# An antibody Fv against ribosomal protein uL22

The binder covers a patch of bacterial large ribosomal subunit protein uL22 made of two helical stretches and the loop between them, with acidic side chains set among tyrosines. All structures and binding effects here come from prediction, not from experiment.

Target: MEAVAVARYVRMSPRKLRLVADEIRGYEVAEALDILKYTNKRAIEPIYKLIRSASANAQVKSEAVDTAKMYIKKILVDEGPILKRFRPRARGRAARIRKRTSHVTVVISD

Starting design: VH: QVQLQESGAEVMKPGASVKISCKATGYPFKYYDIEWMKQRPGGGLEYIGEIKPENGKTYYNEKFKGKATFTADTSSNTAYMQLSSLTSEDSAVYYCARSKKTSNYWGQGTTLTVSS VL: DIELTQSPATLSVTPGDSVSLSCRASQSVGNIFHWYQQKSHEPPRLLIKYIELLSSGIPSRFSGSGSGTDFTLSINSVETEDFGMYFCGQAQSKPVTFGGGTKLEIK

A model of the two together, with the target as the first chain:
Amino acid sequence: MEAVAVARYVRMSPRKLRLVADEIRGYEVAEALDILKYTNKRAIEPIYKLIRSASANAQVKSEAVDTAKMYIKKILVDEGPILKRFRPRARGRAARIRKRTSHVTVVISD
Amino acid sequence: QVQLQESGAEVMKPGASVKISCKATGYPFKYYDIEWMKQRPGGGLEYIGEIKPENGKTYYNEKFKGKATFTADTSSNTAYMQLSSLTSEDSAVYYCARSKKTSNYWGQGTTLTVSS
Amino acid sequence: DIELTQSPATLSVTPGDSVSLSCRASQSVGNIFHWYQQKSHEPPRLLIKYIELLSSGIPSRFSGSGSGTDFTLSINSVETEDFGMYFCGQAQSKPVTFGGGTKLEIK
Repeated sequence: MEAVAVARYVRMSPRKLRLVADEIRGYEVAEALDILKYTNKRAIEPIYKLIRSASANAQVKSEAVDTAKMYIKKILVDEGPILKRFRPRARGRAARIRKRTSHVTVVISD
Repeated sequence: QVQLQESGAEVMKPGASVKISCKATGYPFKYYDIEWMKQRPGGGLEYIGEIKPENGKTYYNEKFKGKATFTADTSSNTAYMQLSSLTSEDSAVYYCARSKKTSNYWGQGTTLTVSS
Repeated sequence: DIELTQSPATLSVTPGDSVSLSCRASQSVGNIFHWYQQKSHEPPRLLIKYIELLSSGIPSRFSGSGSGTDFTLSINSVETEDFGMYFCGQAQSKPVTFGGGTKLEIK
């Protein structure tokens, strides 16, 4: 039994998210959540929330499954679009701000 | 259930070599490190080192370089530690443990007795 | 190597007492610091992880605290099954190191 969750347009670079994903790939869900809770990186939050969503999806599929003992079968980080913004500046000039985005997919399995 | 099953107790002569096995079940073996620890009677725990089953990469505590050699077989989900050139100082209980940032499941221990 | 110094070496107590065990690191270990329990003829088991988080199945009478180099394991109202050895361990820096242990024994 598998469950999937996807987060699109995460405002975090793929490189930062991949570092976190690599730390938890293959781990039990409960252990992965513990690792993320006690790792001091900004990229934690999107992945933490995504794993909890996958756990909720697994629970919907099977009320008997112990999602804490499922493991992270796949965690994939894809590039999303680059967000471009203008910030007003003195004398009418605009400064451009570029923010990378990512799409993250988590698959958990028993 | 996560289980680590070690090989049975060994009685060995000085100068011999021994190979202790650690068979893992109940989890995806290749994603967790296998640590090895030594505990002498009444003593504390000493970390010998670890192996990453995914790629076979090892780390050895300096105290045990040349003494211990680790291997892992992902097809049988088994890690191995070989201890060479045994002396009475190697008499101890040896544990394997599943690890990455915590050592959260331990084998039952393998008692090694080295006597002439 | 990061040295962990546990004190006291032995605590003799009566069931129902509350106790604290100390572990001091020779340098900062961040939060990659854990407590293990070992009963006679058994392997160690993970008791508390990341300073303060109870491992699965561990009763709430156990708690952990501390930061940096000074850490404490507390047992509120010791029960008979709590007697045994307690080790601190760190994995912030390799080699992984353990404290010398505190023996909790019945008075």

Numbering is sequential along each chain rather than by an antibody scheme. At the start, heavy CDR-H1 lies along the target loop at G26–E28, CDR-H3 reaches target E23, E28, E31 and I35, and the light chain covers target D34 and Y38. Each step is compared with the parent, the best design so far.

## Step 1: heavy N55->D

Heavy N55->D likely leaves complex formation unaffected. Neither residue holds a steady target contact from this CDR-H2 position, so the added charge probably has nothing to act on. The starting design remains the parent.

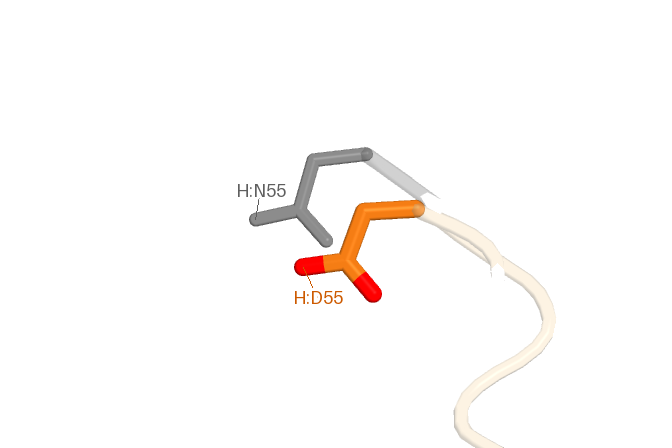
Heavy N55->D, with the old side chain gray and the new one orange; target residues, blue in close-ups, are too distant to appear here. The close-ups each come from a single predicted structure, whose polar contacts are dashed; a bond that most other predictions lack is treated as absent in the text.

## Step 2: heavy Y31->M

Compared with the parent, the binder carrying heavy Y31->M shows a large loss of predicted affinity. The CDR-H1 tyrosine rests against target G26, whereas the mutant cannot be placed reliably. Glycine leaves the backbone exposed, which may suit a flat ring better than a flexible methionine. Y31 stays.

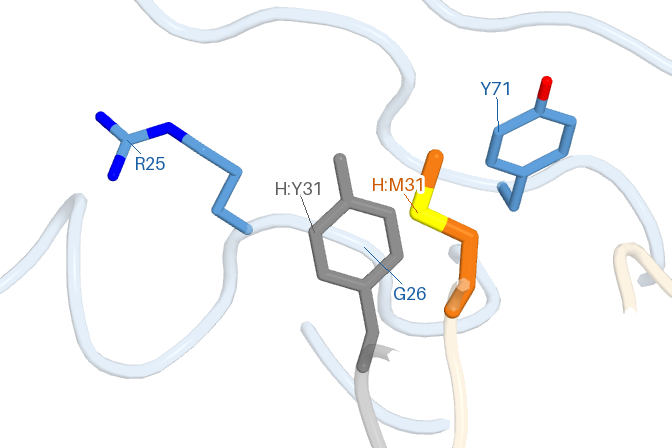
Heavy Y31->M beside target R25, G26 and Y71.

## Step 3: heavy S99->Y

On this prediction, heavy S99->Y would make binding no different. The CDR-H3 serine only grazes target Y27, and the tyrosine finds no lasting partner despite its size. The parent is kept.

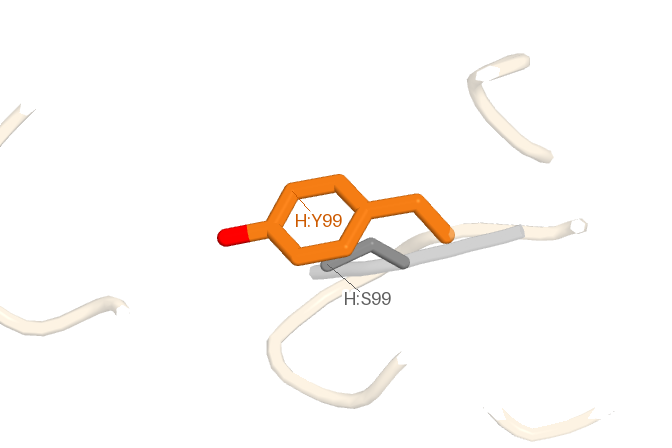
Heavy S99->Y, with no target residue near enough to draw.

## Step 4: heavy S99->H

Heavy S99->H likely has no effect on complex formation. Histidine also gives up the faint touch on target Y27 and gains nothing, suggesting that side chains here contribute little to the interface. It is not adopted.

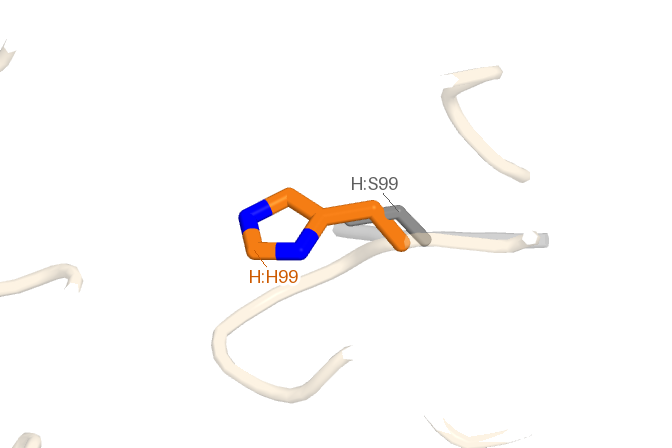
Heavy S99->H, with no target residue in range.

## Step 5: light N31->L

Relative to the parent, the binder with light N31->L is predicted to lose affinity. The CDR-L1 asparagine hydrogen-bonds to the backbone of target Y38, while the mutant has no dependable binding pose. Leucine's side chain cannot form that bond, a plausible cause of the loss. N31 stays.

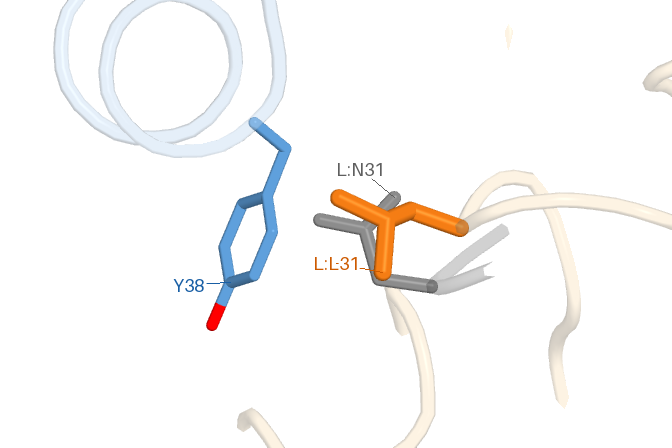
Light N31->L next to target Y38.

## Step 6: heavy P28->G, heavy Y31->L and light L53->I

On this prediction, heavy P28->G, heavy Y31->L and light L53->I together would make binding much weaker. In the parent, heavy P28 brushes target G26, heavy Y31 lies against it, and light L53 in CDR-L2 contacts target D34 and Y38. The mutant's placement is uncertain. Losing the heavy Y31 ring would fit step 2, but the mutations cannot be separated, and all are dropped.

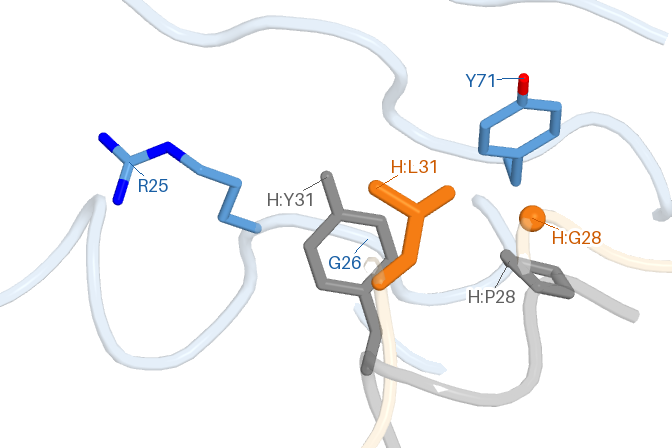
Heavy Y31->L and P28->G near target R25, G26 and Y71.

## Step 7: heavy R98->L

Heavy R98->L likely leaves complex formation about where it was. The CDR-H3 arginine's salt bridges to target E28 and E31 disappear, and leucine makes no steady contact. Heavy Y32 also loses its hold on both residues.

Elsewhere, target E31 gains a hydrogen bond from heavy T102 and a salt bridge from light K49, and heavy K100 settles against target E23. These substitutes may offset the losses. The parent is unchanged.

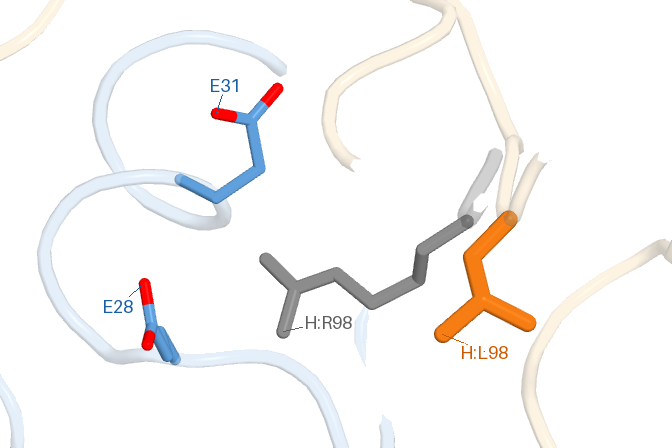
Heavy R98->L with target E28 and E31.

## Step 8: light Y50->W

Against the parent, the binder carrying light Y50->W shows essentially no change in predicted affinity. Tryptophan covers target D34 and Y38 from CDR-L2 as tyrosine does, although light L53 loses contact with D34. Either ring appears to serve, and Y50 is retained.

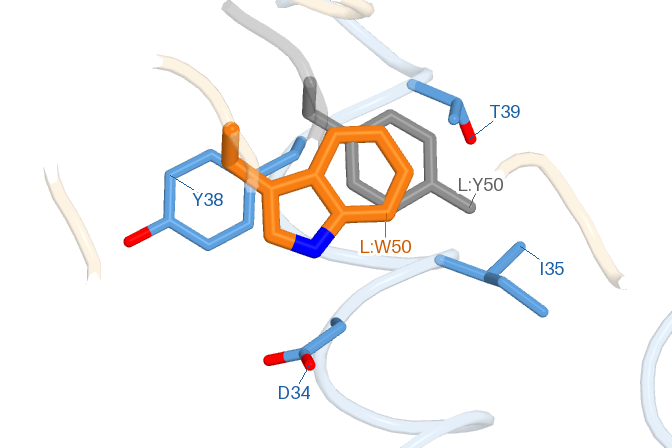
Light Y50->W among target D34, I35, Y38 and T39.

## Step 9: heavy Y31->F, heavy Y32->I and light Y50->R

On this prediction, combining heavy Y31->F, heavy Y32->I and light Y50->R would weaken binding greatly. In the parent, heavy Y32 lies against target Y27 and E31 and hydrogen-bonds to E31 and the E28 backbone. Heavy Y31 covers target G26, and light Y50 covers target D34 and Y38. The mutant yields no trustworthy pose, and this step cannot apportion the loss. None is kept.

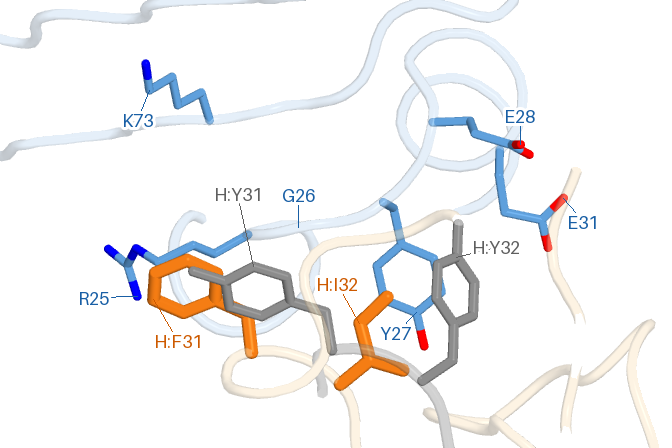
Heavy Y32->I and Y31->F along target R25–E28 and E31.

## Step 10: light Y50->R

Light Y50->R alone likely disfavors complex formation strongly. Tyrosine's contacts with target D34 and Y38 give way to an unresolved binding mode. Arginine could in principle pair with D34, but a ring appears to matter more. This mutation could account for step 9 by itself, leaving the heavy mutations there unjudged. Y50 stays.

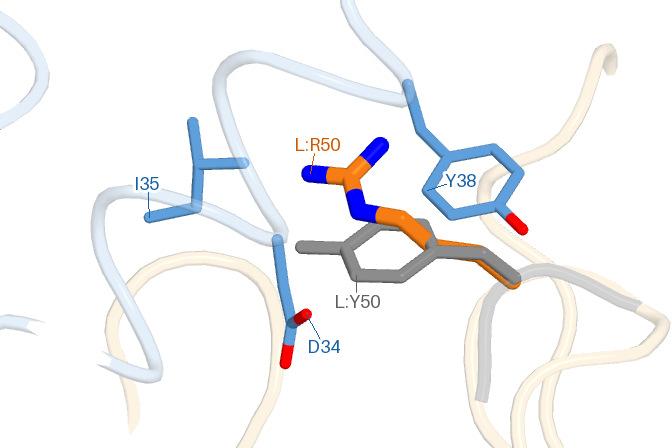
Light Y50->R overlaid on the parent's pose, near target D34, I35 and Y38.

## Step 11: heavy K100->M

Compared with the parent, the binder with heavy K100->M has about the same predicted affinity. The CDR-H3 lysine leans on target Y27, while methionine holds no steady contact. Heavy T102 gains contact with target E31 and I35, but bonds from heavy R98 to target E28, heavy N104 to target E31 and light N31 to target Y38 are lost. The interface seems to rearrange without net benefit, so the parent stands.

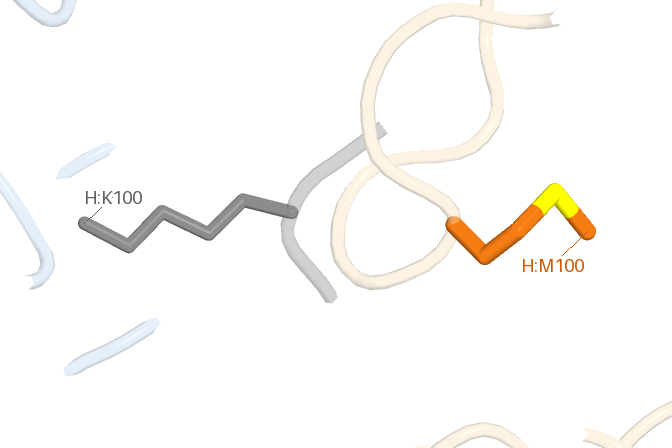
Heavy K100->M with the parent overlaid on the new pose and no target residue close enough to show.

## Step 12: light Y50->L

On this prediction, light Y50->L would make binding far weaker. The ring against target D34 and Y38 is gone, and the mutant cannot be positioned with confidence. With tryptophan tolerated but arginine and leucine costly, the site appears to need a broad aromatic face, beyond mere hydrophobicity. The mutation is discarded.

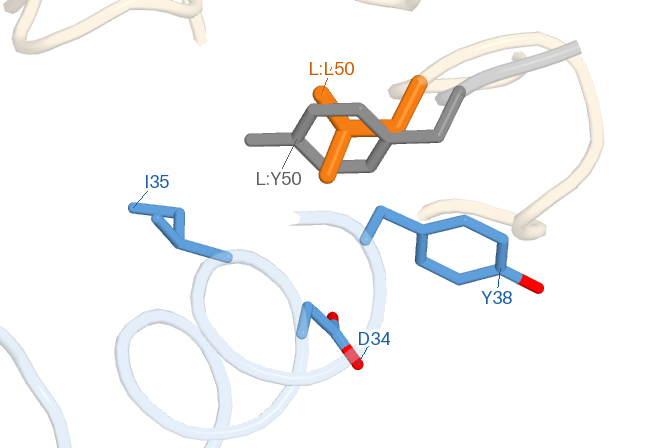
Light Y50->L facing target D34, I35 and Y38.

## Step 13: heavy D33->H

Heavy D33->H likely favors complex formation. The CDR-H1 aspartate has no steady target contact, and histidine only skims target Y27. Nearby, the heavy Y31 backbone gains a hydrogen bond to target Y27 and heavy K100 forms a salt bridge with target E23, while light L53 leaves target D34. Removing a negative charge near an acidic surface may matter more than the new touch. This design becomes the parent.

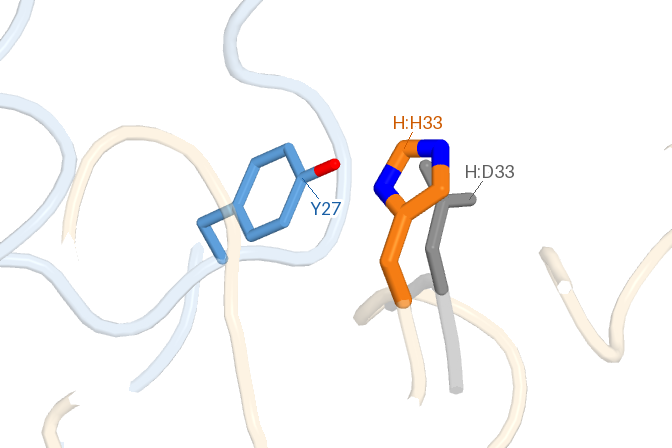
Heavy D33->H near target Y27.

## Step 14: heavy K101->Y

Relative to the new parent, the binder carrying heavy K101->Y gains predicted affinity. This CDR-H3 lysine forms a salt bridge with target E23 in the starting design, but in the parent it only grazes target E23, I35 and T39. Tyrosine hydrogen-bonds to E23 and sits against I35 and T39, and heavy Y31 gains packing with target Y27. A ring with a polar tip seems well matched to this partly nonpolar spot. The mutation is carried forward.

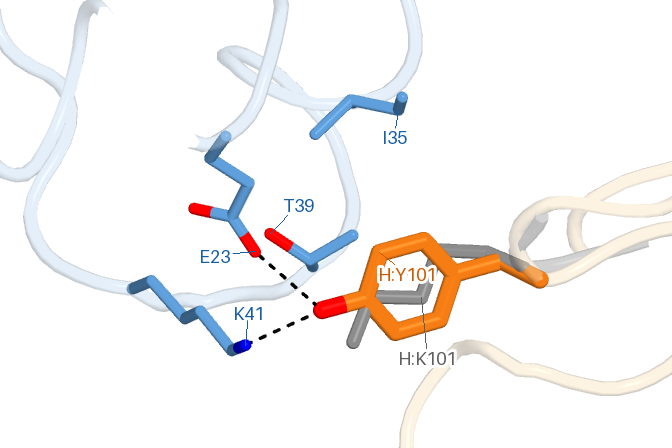
Heavy K101->Y with target E23, I35, T39 and K41.

## Step 15: heavy P28->L, S99->G and T102->V

On this prediction, heavy P28->L, S99->G and T102->V together would make binding stronger. In CDR-H1, the proline now contacts target Y71, and leucine spans both Y71 and G26. Position 99 has no steady contact before or after, and valine gives up threonine's faint touch on target E31. Heavy Y31 loses its contacts with target Y27, and heavy R98 its salt bridge to target E28.

The leucine's wider reach is a possible explanation, but no mutation is isolated. All three enter the parent.

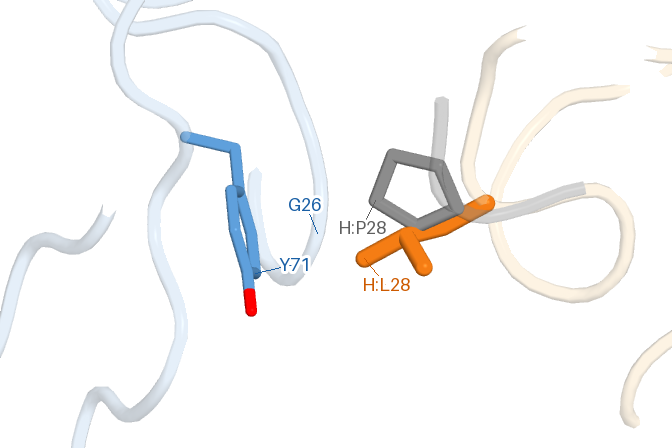
Heavy P28->L beside target G26 and Y71.

## Step 16: heavy K100->M

In this parent, heavy K100->M likely leaves complex formation unaffected. The lysine's salt bridge to target E23 becomes a packing contact from methionine, suggesting that the charge is dispensable. K100 is kept.

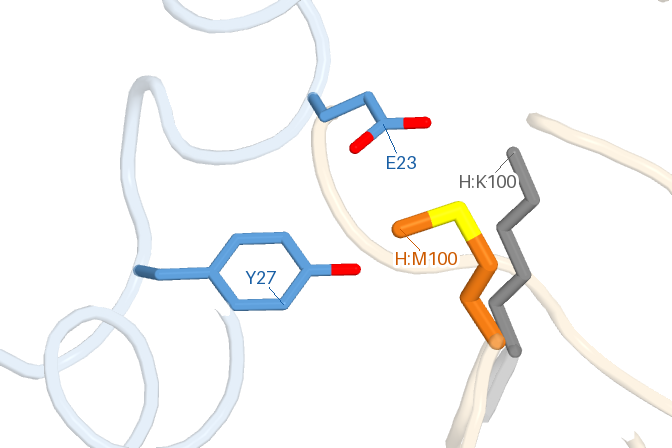
Heavy K100->M with target E23 and Y27.

## What the target wants

The best design comes from step 15 and carries heavy P28->L, D33->H, S99->G, K101->Y and T102->V. It is predicted to bind far better than the start, with a confidently modelled interface.

Final design: VH: QVQLQESGAEVMKPGASVKISCKATGYLFKYYHIEWMKQRPGGGLEYIGEIKPENGKTYYNEKFKGKATFTADTSSNTAYMQLSSLTSEDSAVYYCARGKYVSNYWGQGTTLTVSS VL: DIELTQSPATLSVTPGDSVSLSCRASQSVGNIFHWYQQKSHEPPRLLIKYIELLSSGIPSRFSGSGSGTDFTLSINSVETEDFGMYFCGQAQSKPVTFGGGTKLEIK

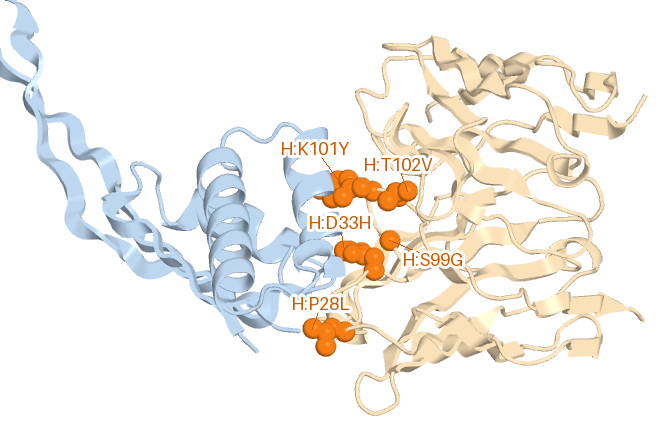
The final complex, with the target pale blue, the binder pale orange and mutated side chains as orange spheres.

The predictions favor aromatic rings across this acidic patch: tyrosine at heavy 31 over target R25 and G26, tyrosine or tryptophan at light 50 against target D34 and Y38, and tyrosine at heavy 101 linking target E23 to I35 and T39. Heavy Y32 also joins target Y27, E28 and E31, though it is never mutated alone.

They also favor a hydrogen-bonding side chain at light 31 for the target Y38 backbone, and histidine over aspartate at heavy 33. Leucine at heavy 28 fits against target G26 and Y71, with support only as part of a combination. The salt bridges from heavy R98 and K100 appear replaceable, and the mutations tried singly at heavy 55 and 99 offer nothing.

The changes to avoid, on these predictions, are methionine at heavy 31, arginine or leucine at light 50, and leucine at light 31.